Substitutions in a nanobody against an excisionase family DNA binding protein

The surface covered by this nanobody was a mostly helical face of an excisionase family DNA binding protein from Actinomycetes, where valines, alanines, leucines and a tryptophan lay among charged residues. All structures and effects described here were computed, by modelling each complex and rating its interface, and none was measured.

Target sequence: MEVYTPSEAAEKLKVPESWLRKKATQRAVPCTFIGKHLRFTAEDLVQIVHEGAQEAVRDKHSDSGGRHTTNRKRRR

Starting nanobody: QVQLVESGGGLVQPGGSLRLSCAASGFTVRDHIMSWVRQAPGEGFEWVSSILPDGTIYDGDSAKGRFTTSRDDAKNTLYLQMSNLQPEDTGVYYCATVVGFDDGHLRFSWGQGTQVTVSS

The predicted pose of the binder on its target:
Amino acid sequence: MEVYTPSEAAEKLKVPESWLRKKATQRAVPCTFIGKHLRFTAEDLVQIVHEGAQEAVRDKHSDSGGRHTTNRKRRR
Amino acid sequence: QVQLVESGGGLVQPGGSLRLSCAASGFTVRDHIMSWVRQAPGEGFEWVSSILPDGTIYDGDSAKGRFTTSRDDAKNTLYLQMSNLQPEDTGVYYCATVVGFDDGHLRFSWGQGTQVTVSS
Repeated sequence: MEVYTPSEAAEKLKVPESWLRKKATQRAVPCTFIGKHLRFTAEDLVQIVHEGAQEAVRDKHSDSGGRHTTNRKRRR
Repeated sequence: QVQLVESGGGLVQPGGSLRLSCAASGFTVRDHIMSWVRQAPGEGFEWVSSILPDGTIYDGDSAKGRFTTSRDDAKNTLYLQMSNLQPEDTGVYYCATVVGFDDGHLRFSWGQGTQVTVSS
């Protein structure tokens, strides 16, 4: 089973290692422990990317540029 | 800088096959987790597959058994070979990768997409 350290995982994900460790501590991302050492599998990384992509699309879609096409939303 | 261009879509009959391409520039595809996603009209994005730098491929349910993801490092290009296409596979297909990190969120680069239409 190929596993990545938090540093290696963060580099592949293009995120700060501190953020990744924080999310793992919060159980907000999938991760794997071998003993007390935090690790990530390839599947963990893909799931993190997948969830990040869903968030990015959802934010853009729900935000619609932060407003409707009328005057009340564009100046924020 | 980073640019992704999908191509190879078209109109096919049910049971048909297509090969999609994603030509990348501004970065090396082998160094990124690369993904295929799709969007049917009026639907959200559906994850199709991903390929990691080491070549490991993770397929979503829609790709399993029918689609094959591959990468040509010399051409800096990602491929999706689709077979046994069905009407529910109709949609716009995008390749995507993380290009940055902004305020606690992954920032993605997407191509403009390539239309796949499966209809008799």

Residues are numbered sequentially along each chain, without an antibody scheme, and all substitutions were in the nanobody. The starting sequence served as the initial running best.

The first design made Phe101→Val in CDR3, where the phenylalanine had rested on target Val15, Pro16 and Trp19. The substitution was expected to enhance affinity and became the running best. Valine kept all three contacts, while nanobody Gly104 gained backbone hydrogen bonds to target Trp19 and Lys23, and nanobody Leu106 reached that tryptophan. The smaller side chain probably let the loop settle closer, outweighing lost contacts with target Tyr4 and Lys14.

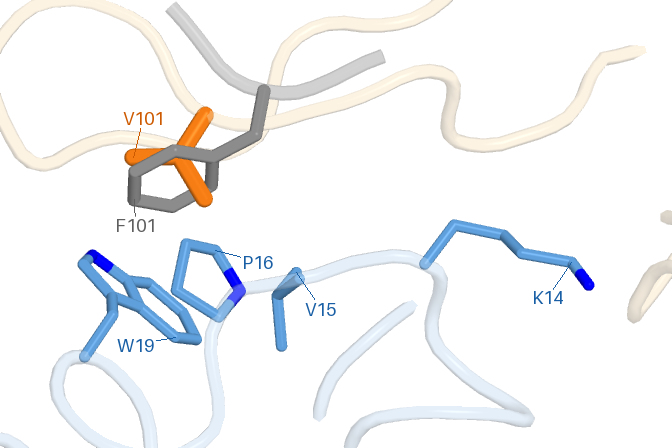
Phe101→Val beside target Val15, Pro16 and Trp19, with the old side chain gray, the new one orange and target residues blue. Throughout, dashed lines are the polar contacts of just the one model drawn; the text counts only contacts that most of the models share.

Next came Gly100→Tyr and Leu106→Gln in CDR3. The glycine had grazed target Lys14 and Val15, and the leucine had met target Trp19, Ile48 and Gly52. The pair was predicted to be very harmful. In a different binding pose, tyrosine lay on target Val15 and glutamine only brushed Trp19. Either crowding the loop or losing a nonpolar contact could have been responsible.

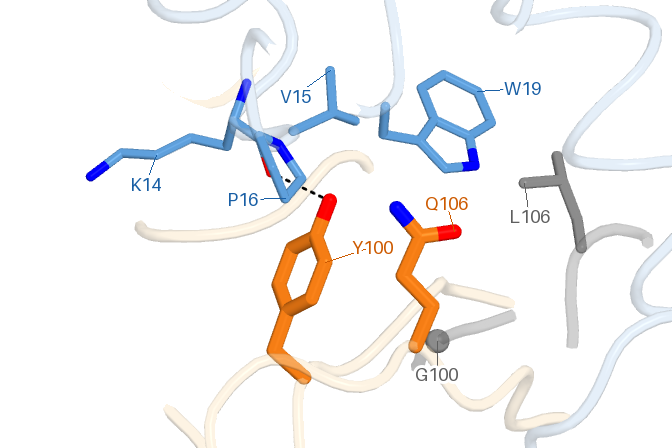
Gly100→Tyr and Leu106→Gln near target Val15 and Trp19, with the old binder overlaid on the new pose.

Leu52→Val in CDR2 was paired with Phe108→Asp in CDR3. The leucine had touched target Ala42, and the ring had covered target Val49, Gly52, Ala53 and Ala56. Together they were expected to reduce affinity. Both new residues made only glancing contact, and the short, charged aspartate seemed poorly suited to a nonpolar helix face.

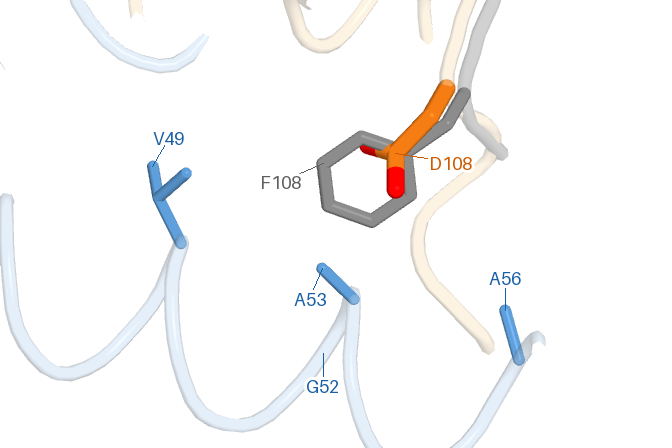
Phe108→Asp beside target Val49, Gly52, Ala53 and Ala56.

Gly100→Phe and Gly104→Leu replaced two CDR3 glycines, the first skimming target Lys14 and Val15, the second hydrogen bonded to target Trp19 and Lys23. A large reduction in affinity was expected. The nanobody shifted, neither new side chain packed well, and those hydrogen bonds disappeared. The loop may have needed glycine's compactness or backbone freedom at one or both sites.

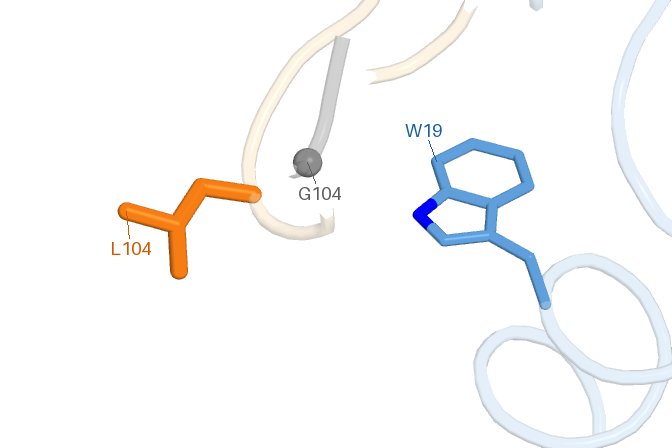
Gly104→Leu beside target Trp19.

Another design combined Tyr58→Val in CDR2 with His105→Arg in CDR3. The tyrosine had lain against target Ala42, Glu43 and Val46, and the histidine had hydrogen bonded to target Glu55. Predicted to be helpful, both substitutions joined the running best. Valine retained target Ala42 and Val46, arginine formed a salt bridge with target Asp59, and new packing appeared elsewhere against target Tyr4, Lys12 and Leu13. A closer CDR2 fit or the charge pair could have explained the gain.

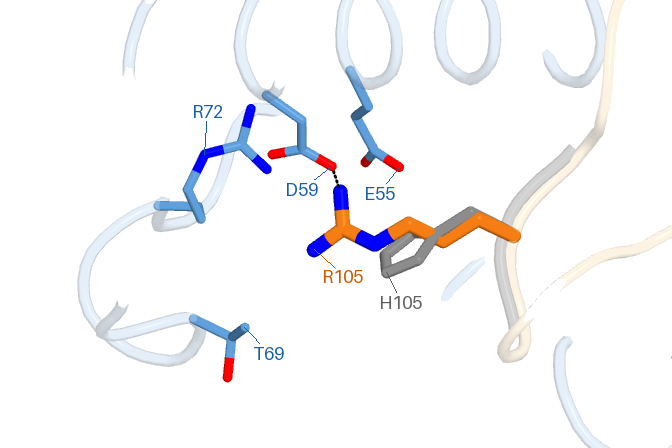
His105→Arg near target Glu55 and Asp59.

Val98→Pro changed a CDR3 residue that leaned on target Val49. It was predicted to be harmless but offered no gain, and was not kept. Proline held that contact and added target Leu13, suggesting that another compact nonpolar residue could fill the space.

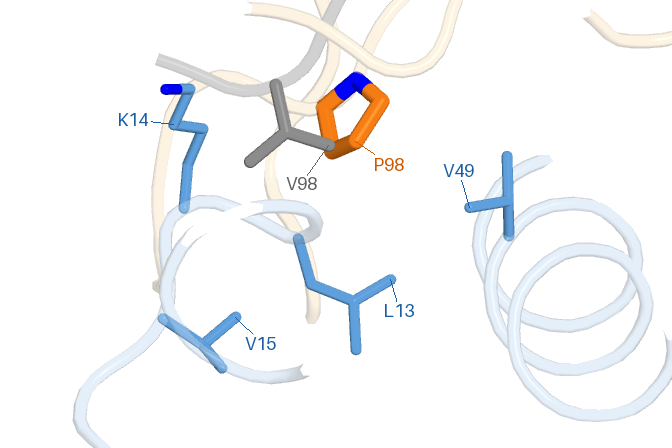
Val98→Pro beside target Leu13 and Val49.

Also in CDR3, Asp102→Glu altered a residue with no consistent partner, while Leu106→Met altered one touching target Trp19 and Ile48. Expected affinity hardly moved, and the running best stood. Glutamate found no lasting contact, and methionine added target Leu13 and Val15 to leucine's partners, apparently doing an equivalent hydrophobic job.

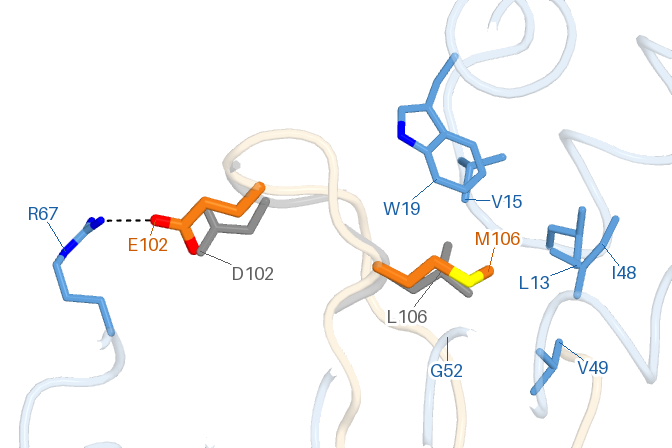
Asp102→Glu and Leu106→Met with target Leu13, Val15, Trp19 and Ile48.

Leu52→Gly removed the CDR2 side chain that now sat against target Tyr4 and Ala42. This was expected to reduce affinity sharply. Glycine scarcely reached target Val46, the pose moved, and nanobody Trp47 and Ser50 lost their packing on that valine. The leucine thus appeared to help seat its neighbours.

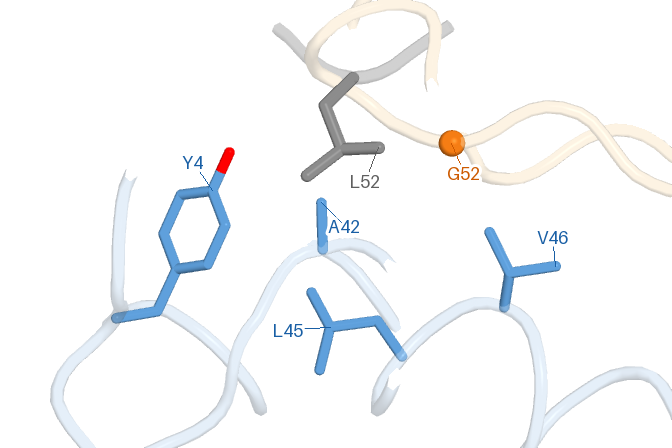
Leu52→Gly near target Tyr4, Ala42 and Val46.

Asp31→Ala in CDR1 came with Pro53→Arg in CDR2. The aspartate had made a backbone hydrogen bond to target Lys14, and the proline had contacted target Lys12. The prediction was strongly harmful. Alanine preserved the bond, but arginine put a positive charge beside target Lys12, and nanobody Leu52 and Asp54 lost contact with target Tyr4. Repulsion was a plausible cause, though the arginine was not tested alone.

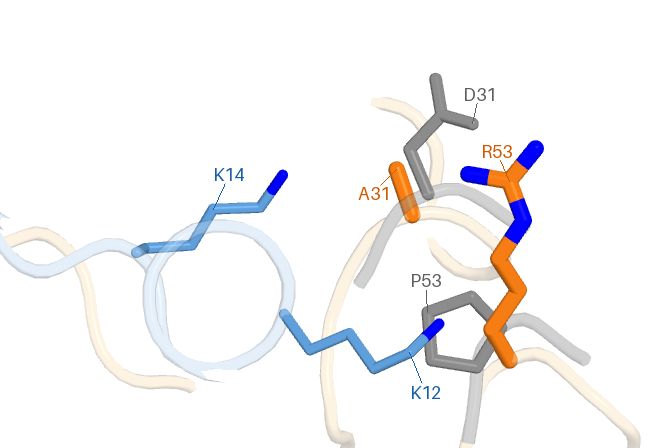
Asp31→Ala and Pro53→Arg beside target Lys12 and Lys14.

Asp31→Asn and Asp102→Glu revisited the aspartate bonded to target Lys14 and the one without a partner. They were predicted to be neutral and were not carried forward. Contacts at both sites were unchanged, as seemed reasonable for a bond made through the backbone.

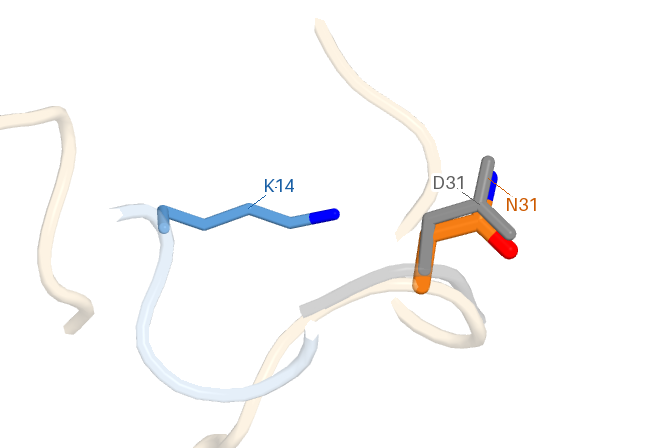
Asp31→Asn beside target Lys14.

Leu52→Tyr and Arg105→Glu replaced the leucine on target Tyr4 and Ala42 and the arginine paired with target Asp59. This design was expected to reduce affinity greatly. Tyrosine touched more of the target and hydrogen bonded to its Ala42 backbone, but the pose shifted and nanobody Ile33 and Ser50 lost packing. Glutamate faced the like charge of target Asp59. Bulk, repulsion or both may have outweighed the added contacts.

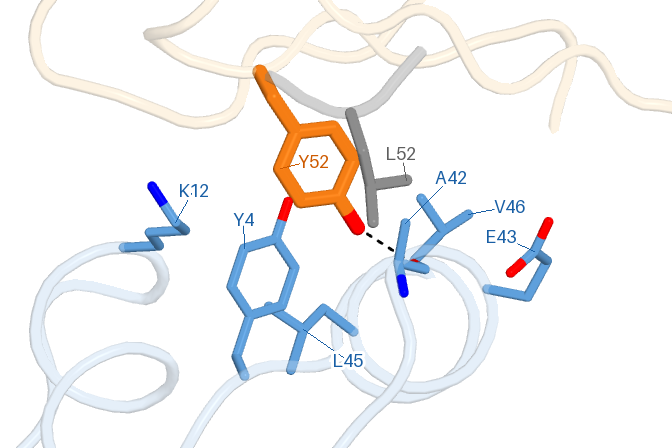
Leu52→Tyr among target Tyr4, Lys12, Ala42, Leu45 and Val46.

Ile33→Trp in CDR1 accompanied Val98→Gln in CDR3. The isoleucine had nestled among target Lys12, Leu13, Leu45 and Val49, sharing the last with the valine. The combination was predicted to be highly harmful. Tryptophan kept only target Val49, glutamine bonded to the backbone of target Lys14, and nanobody Asp31 and His32 lost that lysine as the pose moved. The large ring may not have fitted, although the polar glutamine could also have contributed.

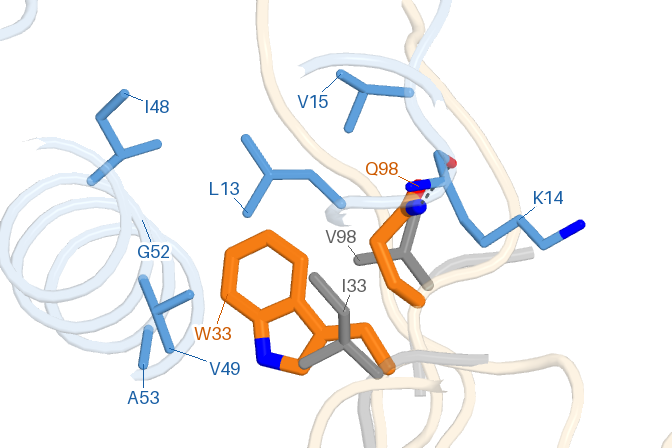
Ile33→Trp and Val98→Gln near target Leu13, Lys14 and Val49, with the old binder overlaid on the new pose.

Val99→Ala and Phe108→Tyr changed a CDR3 valine that grazed target Lys14 and the ring over target Val49, Gly52 and Ala53. Lower affinity was expected. Alanine had no stable contact, while tyrosine kept the packing and added hydrogen bonds to the backbone of target Val49 and Ala53. These contacts did not readily explain the decline.

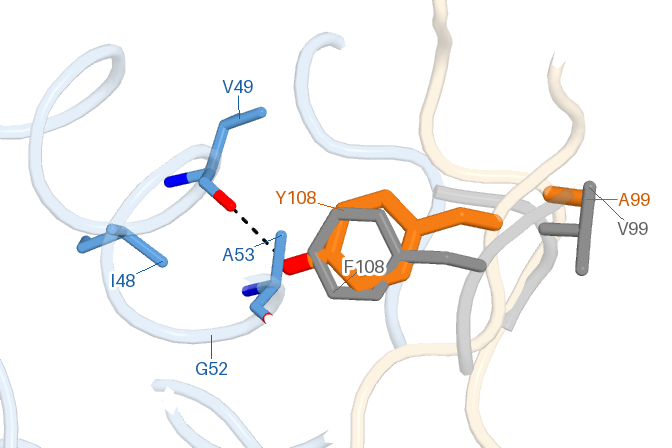
Val99→Ala and Phe108→Tyr with target Val49, Gly52 and Ala53.

His32→Tyr exchanged the CDR1 ring lying against target Lys14. It was predicted to be harmless, leaving the running best in place. Tyrosine met the same lysine, so either ring seemed adequate.

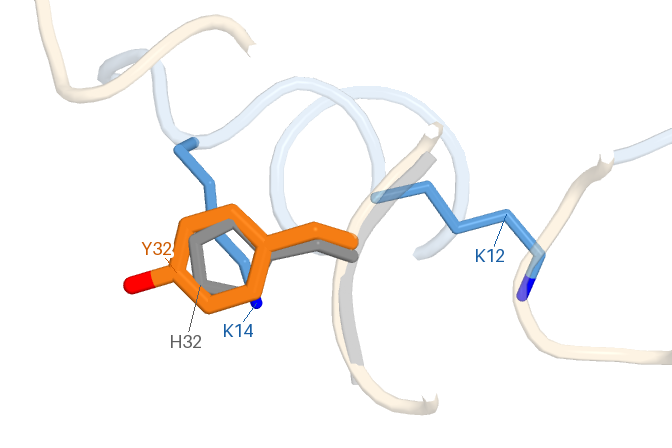
His32→Tyr near target Lys12 and Lys14.

Phe108→Val shortened the side chain covering target Val49, Gly52 and Ala53. Little change in affinity was expected, and the phenylalanine stayed. Valine still reached target Gly52 and Ala53, and nanobody Leu106 gained contact with that glycine, perhaps compensating for the missing ring.

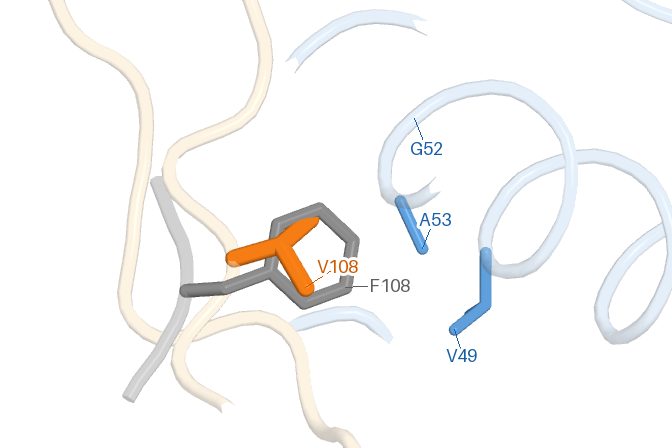
Phe108→Val beside target Val49, Gly52 and Ala53.

Asp31→Trp enlarged the CDR1 residue hydrogen bonded to target Lys14. The substitution was predicted to make little difference and was not adopted. The backbone bond persisted, again suggesting that the side chain mattered little.

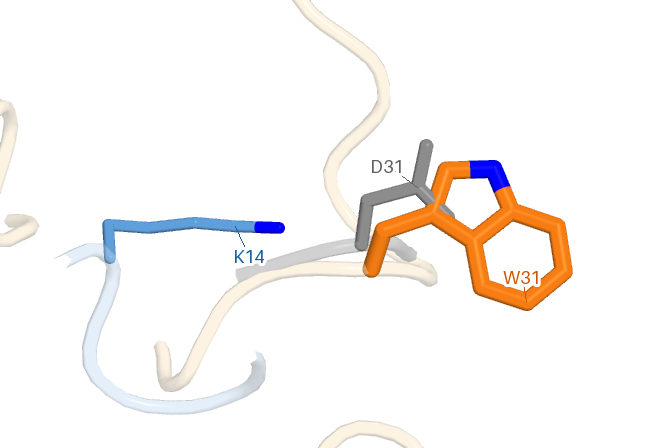
Asp31→Trp beside target Lys14.

Arg105→His restored the original residue in place of the arginine bridging to target Asp59. Affinity was expected to stay about level, and the running best kept arginine. Histidine recovered its hydrogen bond to target Glu55. Because this reversal left Tyr58→Val in place, it pointed to that substitution as the main source of the pair's earlier gain.

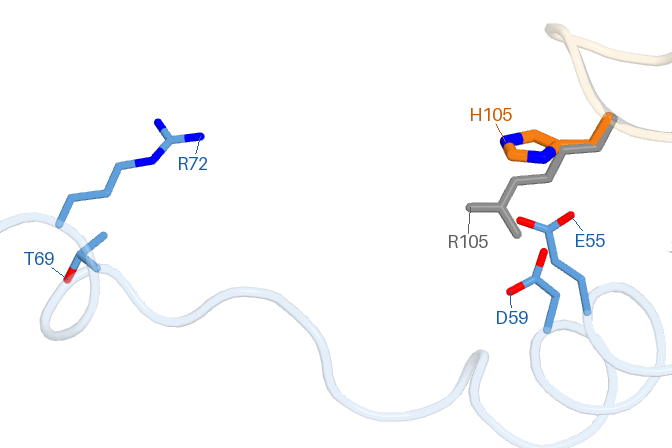
Arg105→His near target Glu55 and Asp59.

The overall best design carried Tyr58→Val, Phe101→Val and His105→Arg. Together they were expected to enhance affinity greatly over the start, although the modelled interface was only moderately confident.

Final nanobody: QVQLVESGGGLVQPGGSLRLSCAASGFTVRDHIMSWVRQAPGEGFEWVSSILPDGTIVDGDSAKGRFTTSRDDAKNTLYLQMSNLQPEDTGVYYCATVVGVDDGRLRFSWGQGTQVTVSS

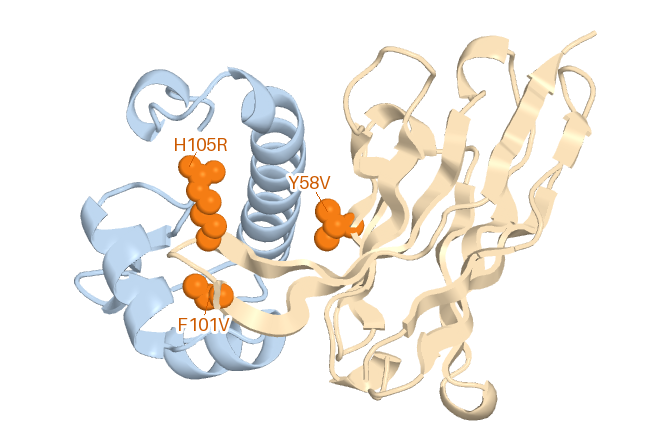
The whole final complex, with the target pale blue, the nanobody pale orange and side chains that differ from the start as orange spheres.

For this target, the predictions favored moderately sized nonpolar side chains. Nanobody Ile33, Leu52 and Val58, supported by Trp47 and Ser50, covered the target helix from Ala42 to His50. Nanobody Val101 and a leucine or methionine at 106 met target Trp19, with nanobody Gly104 supplying backbone hydrogen bonds. Valine was preferred to the original aromatic rings at binder positions 58 and 101, while 108 accepted phenylalanine or valine. Binder position 105 suited arginine or histidine facing the target's acidic residues, and 31, 32 and 102 tolerated some variation.

The predictions argued most directly against removing the side chain of nanobody Leu52. Paired substitutions also cautioned, less conclusively, against bulky residues at binder positions 33, 52, 100 and 104, polar ones at 98, 106 and 108, and like charges beside target Lys12 or Asp59. Extra contacts alone did not ensure a predicted gain, and every design that displaced the nanobody from its pose was strongly disfavored.